# A nanobody against a strand and a helix

A phenylalanine on a helix, beside a largely hydrophobic strand, was the landmark of this site on a nucleoside phosphorylase domain-containing protein. The binder was a nanobody. Structures and outcomes alike came from computer prediction, with no assay behind them.

Target sequence: MITHFRPRFIVMAGICAGVEGKVNYGDVILADPTWDYQSGKRVKDKEVTSFSIAPKQISAPNIVTSRVELLRRDASVWSDIKRGWQSAPQHDLRLVVGPLASGSAVLADGQAVQDIKLQHRNLVGIEMEAYGLYDAAAYAPNPQPNAIAFKSVCDFADPDKKDSWQAYASYTSAQTVRVFFERYMHGLTARSQHS

Starting nanobody: QVQLQESGGGLVQAGDSLRLSCAASGRTLGALTMGWFRQAPGKEREFVAASFVKDEYADSVKGRFTISRNNAKNTVYLQMNSLKPEDTAVYYCVAMSFYIIGYDLEPSQFDYWGQGTQVTVSS

Predicted structure:
């Protein structure tokens, strides 16, 4: 029997705010899971504690996370990427697989990372796009794409350095996408034949 | 928000070469899929080339056109060699905020479009 199979991917590379103490400038986050921190049972309440009981969370596909783990463990990948950038931060570059909250633009009242941490204690970053990407893929017509969001830490609490680290973070996330698919694209998209 | 500015179009003779440039502003180039579509008079927009992990080309331009990027200048280029009259079109620089793998590229996928630059190839 001859079978053709070609997995499809929609991949986002970009930047995020990181959670201090868990990630450093430039570190790459694979979003797993992601959720909309403004949805679910966020009560309009008024005074209710804001622990949102169940914002819908979407995981990265297993075909992606298994290969990302191999990539994460290859120290030469991260050292090579860092070395390709002039004036990189002193700390080592690394990839983290972890919870990434998505939401609309920065809130004027300064909704804090602390409030979002109540939704997931292992939060590593906050940005605006990953949940929308994963949600769109989850409800796409068959064959559904595999959604992947790589988001690199550009800032969280240092506005004086924001633009400088945005460029580095954009670079590290884009380079991570490049290396991931250069190594695994044929295995991820290969057609197979059985006789 | 991303803004795209094309340059390098013009009138040339069949067999000549042209190099189109597209400067992106508002976001670093490394976070975007960038490419080119073209539209001849009375025809629909047609995919030409896109730059990502693997450069993709329309069959009609393979071997003649080369896409490249200079991330330091936030610029993508289209080197067009061995031009033919049927390459006459408005060429649009395009970008989207994600990479697509395993799909054909369609105009509706791209969020950002340049103003277009005219390329005219006389016989």

Numbering ran sequentially along each chain, without an antibody scheme. That phenylalanine, Phe181, and nearby Val177 met the nanobody's CDR2 loop, while CDR1 touched target Ser170. In CDR3, Tyr99 and Ile101 formed backbone hydrogen bonds with the target strand at Val11 and Phe9. Each round made substitutions in the reference, the best nanobody so far.

## CDR1 and the helix

Round 1 tried Gly30Leu, replacing a glycine that only grazed target Ala174. The mutant was predicted to bind more avidly than the start and became the reference. Leucine lay against target Trp85, Ala167 and Ser170, probably covering surface that glycine had left bare.

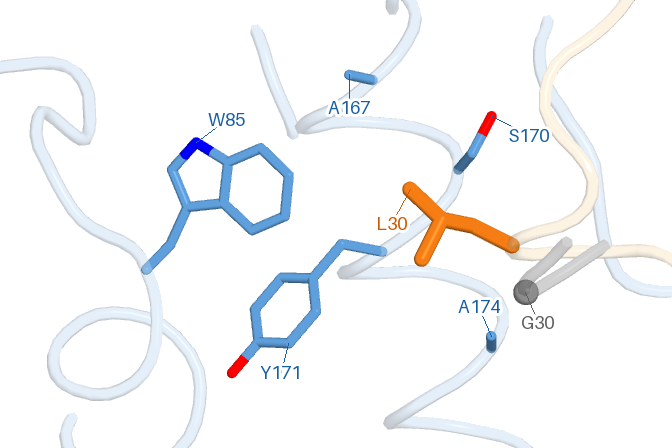
Gly30Leu near target Trp85, Ala167 and Ser170, with the old side chain gray, the new one orange and target residues blue. Only one of the repeated predictions is pictured each time, with dashes for its possible hydrogen bonds; the discussion ignores those that don't recur across predictions.

## Contacts across the loops

Round 2 combined Leu30Gly, Phe52Arg and Tyr99Gly. Leu30 held the patch around target Trp85, Phe52 touched Ala174 and Val177, and Tyr99 met Val11 and Phe181. This form performed far worse than the reference in the prediction. It could not be placed reliably, perhaps because three hydrophobic contact residues had gone at once.

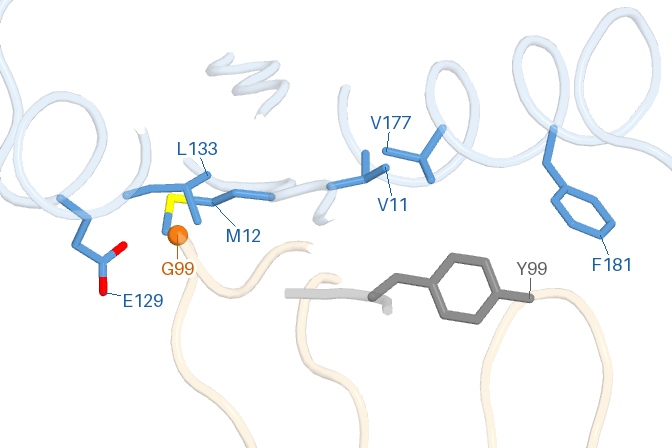
Tyr99Gly, overlaid on the earlier pose, near target Val11, Val177 and Phe181.

Round 3 brought Phe98Gln, Tyr99Asn and Asp104Tyr. Phe98 rested on target Ile10 and Met12, Tyr99 bonded to Val11, and Asp104 had no regular partner. The changes seemed to hurt predicted binding badly. No dependable pose emerged, but polar amides plausibly made poor partners for a greasy strand.

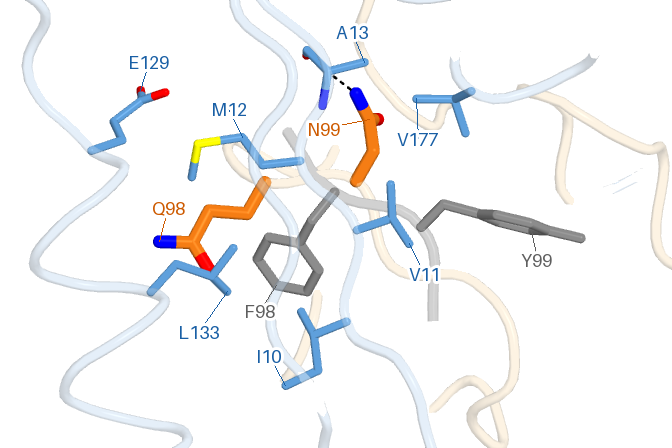
Tyr99Asn and Phe98Gln with target Ile10, Val11 and Met12.

Round 4 introduced Arg27Ala, Ala31Glu and Asp104Asn. Arg27 brushed target Glu129, Ala31 sat against Ala13 and Ser170, and Asp104 was free. The modelled interface was plausibly much less stable. Its geometry was uncertain, though forcing a charge into alanine's small space may have contributed.

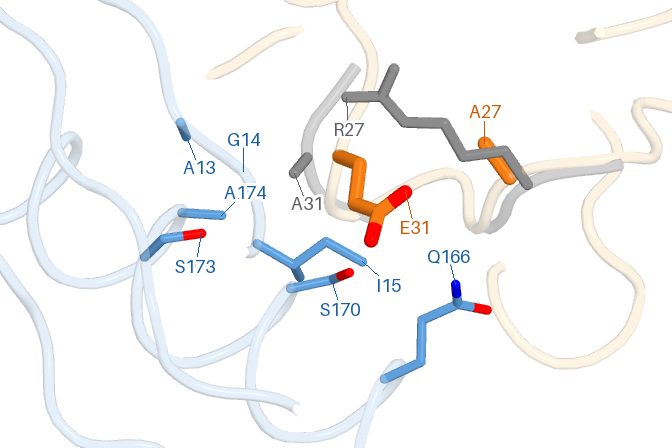
Ala31Glu and Arg27Ala, overlaid on the earlier pose, near target Ala13, Gly14 and Ser170.

Round 5 paired Leu30Ile, at the target's Trp85 patch, with Tyr99Met, beside its Val11 and Phe181. The pair made for a better predicted binder and was carried forward. Isoleucine kept leucine's partners and added target Tyr171, while methionine preserved both the backbone bond and the Phe181 contact. Either side chain could have improved the fit.

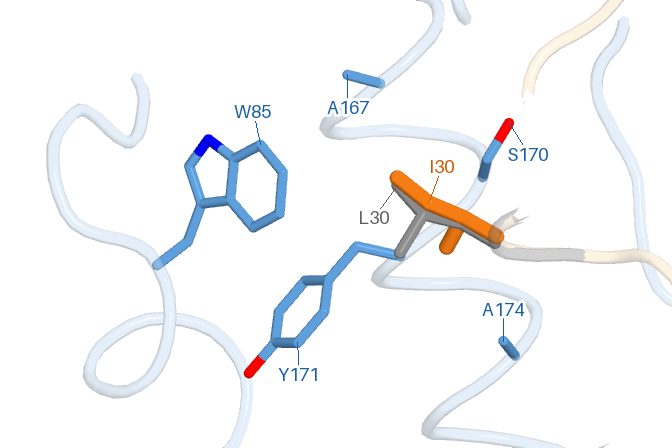
Leu30Ile among target Trp85, Ala167, Ser170 and Tyr171.

## Along the strand

Round 6 tested Glu56Lys and Tyr103Gly. Glu56 leaned on target Arg191, and Tyr103 on Arg8 and Pro145. The mutant was expected to bind less avidly than the reference. Lysine only skimmed target Ser195, glycine held nothing, and binder Lys54 left Phe181. Losing the ring was a likely cost, though the charge reversal may also have mattered.

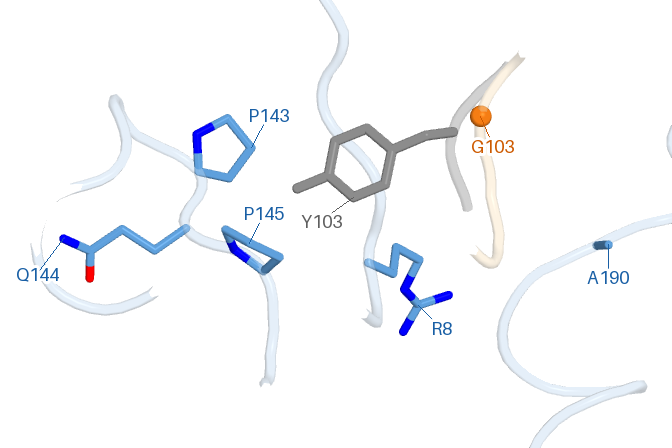
Tyr103Gly near target Arg8 and Pro145.

Round 7 made Lys54Thr, Glu56Phe and Phe98Trp. On the target, Lys54 touched Phe181, Glu56 touched Arg191, and Phe98 covered Ile10 and Met12. This form was predicted to perform worse than the reference. Tryptophan also reached target Leu133, but Thr54 and Phe56 found little to hold, and binder Met99 lost Phe181. Reduced packing on that ring may have outweighed the gain.

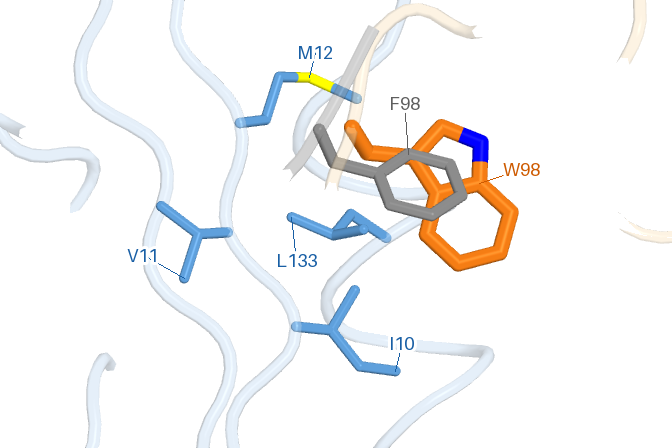
Phe98Trp beside target Ile10, Met12 and Leu133.

Round 8 combined Ala31Leu, Phe98Val and Tyr103Phe. Their target partners were Ala13 and Ser170, Ile10 and Met12, and Arg8 and Pro145, respectively. The changes seemed to help predicted binding, and all three entered the reference. Those partners remained and leucine added Gly14, although contacts with target Ala167 and Ala174 were lost elsewhere. Leucine may have better filled the space between strand and helix, but its effect was not isolated.

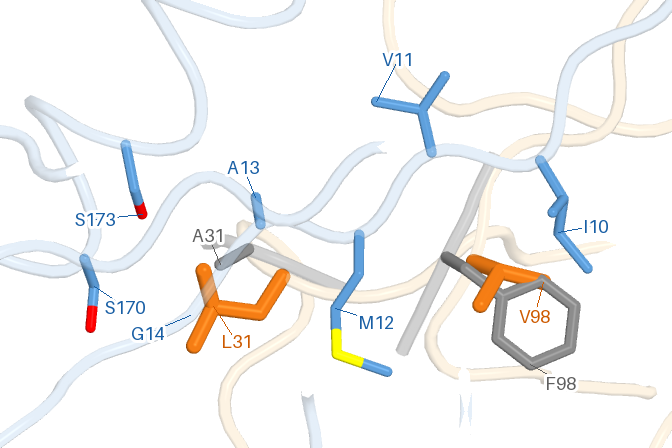
Ala31Leu and Phe98Val with target Ile10, Met12, Ala13, Gly14 and Ser170.

## The CDR2 side

Round 9 tried Glu56Asp, at a position that by then had no lasting target contact. The computed interface was plausibly as stable as before, so the reference stayed. Aspartate found no partner either, suggesting that shortening this unengaged acid mattered little.

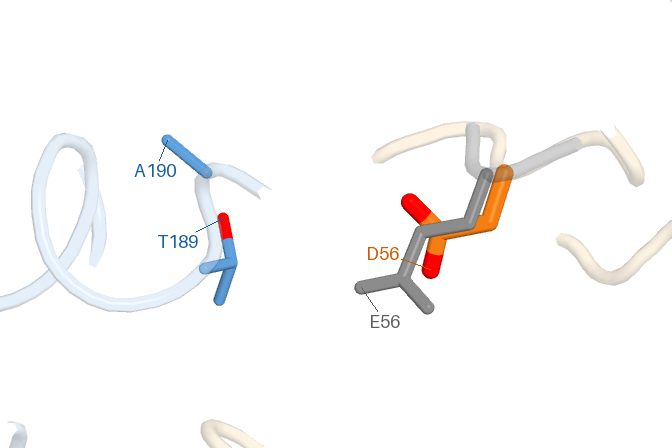
Glu56Asp near target Thr189 and Ala190.

Round 10 tried Phe52Ser, replacing the ring that rested on target Val177. It made for a worse predicted binder. Serine lost that contact and the nanobody shifted: Ile30 took over target Ala13 and Gly14 from Leu31, and Arg27 lost the salt bridge it had formed with target Glu129. The ring apparently helped seat the whole binder.

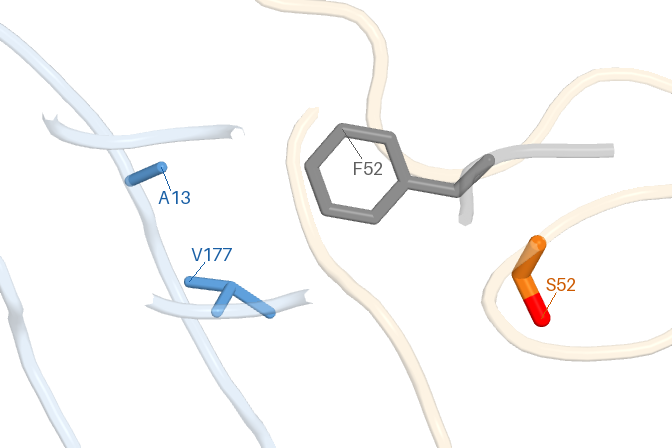
Phe52Ser with target Ala13 and Val177.

## The two ends of the strand

Round 11 paired Leu31Ile with Gly102Ser. Leu31 touched target Ala13, Gly14 and Ser170, while Gly102 lay lightly against Arg6, Pro7, Arg8 and Leu188. The mutant was predicted to bind far less avidly than the reference. The pose moved, Ile31 disengaged, Ser102 just grazed Arg8, and the salt bridge broke. Isoleucine's branching near the backbone, or the loss of glycine's flexibility, could have been responsible.

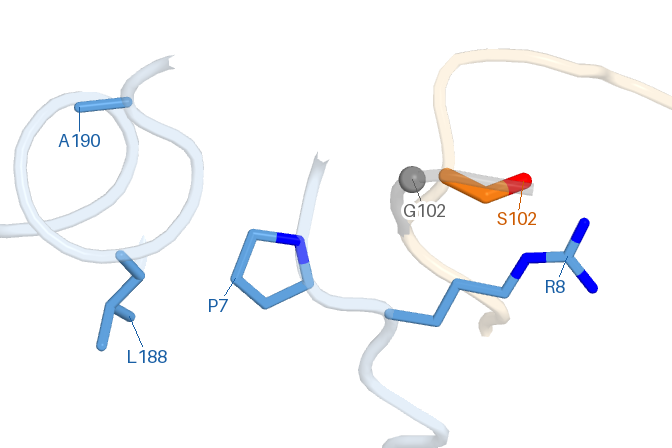
Gly102Ser near target Pro7, Arg8 and Leu188.

Round 12 brought Leu31His, Lys54Val and Val98Phe. Leu31 bridged the target's strand and helix, Lys54 touched its Phe181 and Thr189, and Val98 its Ile10 and Met12. This form performed worse than the reference in the prediction. Histidine kept leucine's partners and added hydrogen bonds to target Ser170 and Ser173, but Val54 lost Thr189, Phe98 lost Met12, and binder Val53 left Phe181. The new bonds perhaps could not repay the lost packing.

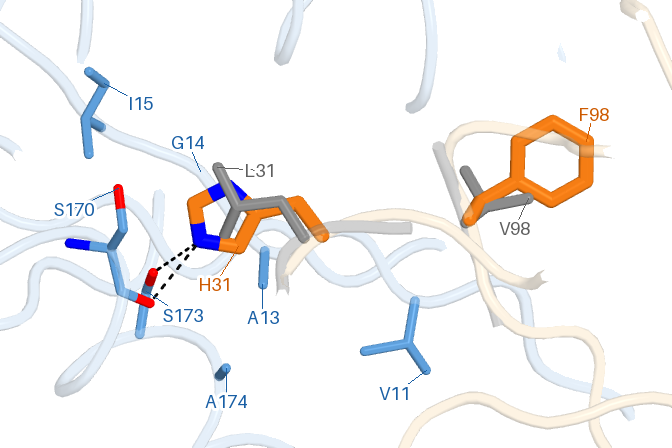
Leu31His and Val98Phe with target Val11, Ala13, Ser170 and Ser173.

Round 13 introduced Leu31Asp, Val53Leu and Asp104Gly. Leu31 occupied the same niche, Val53 met target Val177, Arg178 and Phe181, and Asp104 remained unengaged. The changes seemed to hurt predicted binding severely. Leu53 kept valine's partners and Gly104 had none. Asp31 hydrogen-bonded to target Ser170 but lost Gly14, and the Arg27 salt bridge disappeared. Partly burying a carboxylate was a plausible penalty, as with glutamate earlier.

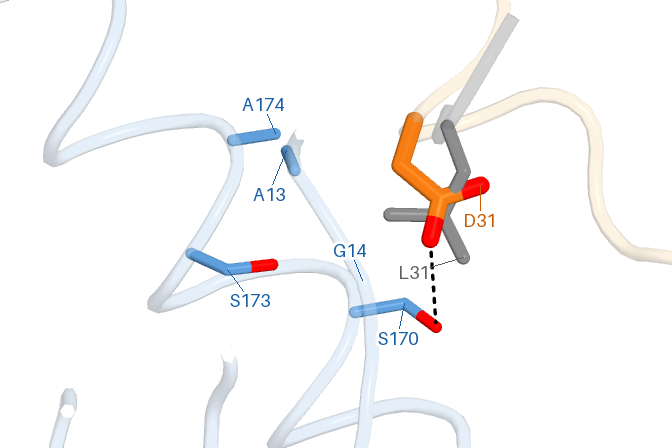
Leu31Asp near target Ala13, Gly14 and Ser170.

Round 14 combined Ser97Ile and Gly102Leu. Ser97 had only glancing contact with target Val11, Met12 and Glu129, as did Gly102 around Pro7 and Arg8. The modelled interface was plausibly far less stable. Yet Ile97 settled against Met12 and Glu129, and Leu102 against Pro7 and Arg8, so the contacts did not explain the result. The loop may have needed glycine's backbone freedom.

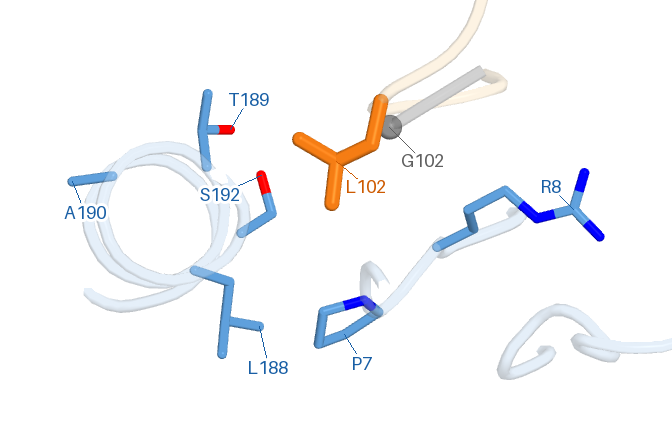
Gly102Leu near target Pro7, Arg8 and Leu188.

Round 15 tried Ser97Arg alone, replacing the same lightly engaged serine. It made for an essentially unchanged predicted binder, and the reference stayed. Arginine touched target Met12, hydrogen-bonded to the Ala13 backbone and formed a salt bridge with Glu129. Repulsion from the target's nearby Lys151 may have cancelled those gains.

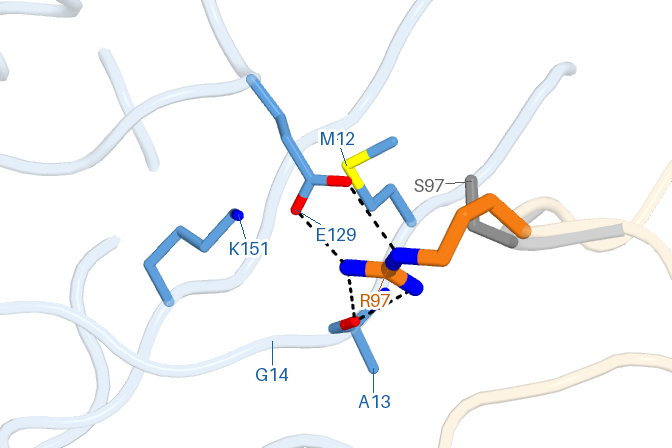
Ser97Arg among target Met12, Ala13, Glu129 and Lys151.

## The whole interface

The best design came from round 8 and differed from the start by Gly30Ile, Ala31Leu, Phe98Val, Tyr99Met and Tyr103Phe. It was predicted to bind far better than the starting nanobody, with a confidently modelled interface.

Final nanobody: QVQLQESGGGLVQAGDSLRLSCAASGRTLILLTMGWFRQAPGKEREFVAASFVKDEYADSVKGRFTISRNNAKNTVYLQMNSLKPEDTAVYYCVAMSVMIIGFDLEPSQFDYWGQGTQVTVSS

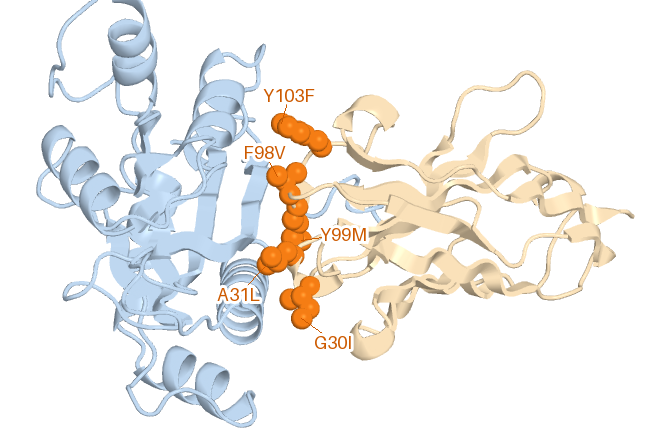
The final complex, with the target pale blue, the binder pale orange and side chains that differ from the start as orange spheres.

The predictions favored a binder that paired backbones with the target strand through positions 99 and 101 and covered the surrounding surface with hydrophobic side chains. In CDR1, that meant leucine or isoleucine at 30 against the helix, and leucine at 31 over target Ala13 and Gly14, with Arg27 reaching Glu129. In CDR2, it meant Phe52 on target Val177, with Val53 and Lys54 around Phe181. In CDR3, it meant nonpolar side chains at 98, 99 and 101, and an aromatic ring at 103 against target Arg8 and Pro145.

The predictions disfavored trading the ring at 52 for serine. They also went against designs with acids, histidine or isoleucine at 31, polar amides at 98 and 99, or a replacement for Gly102, although each of those came with other substitutions. Extra hydrogen bonds and salt bridges were no guarantee of improvement, and the clearest single gain came from giving position 30 a hydrophobic side chain.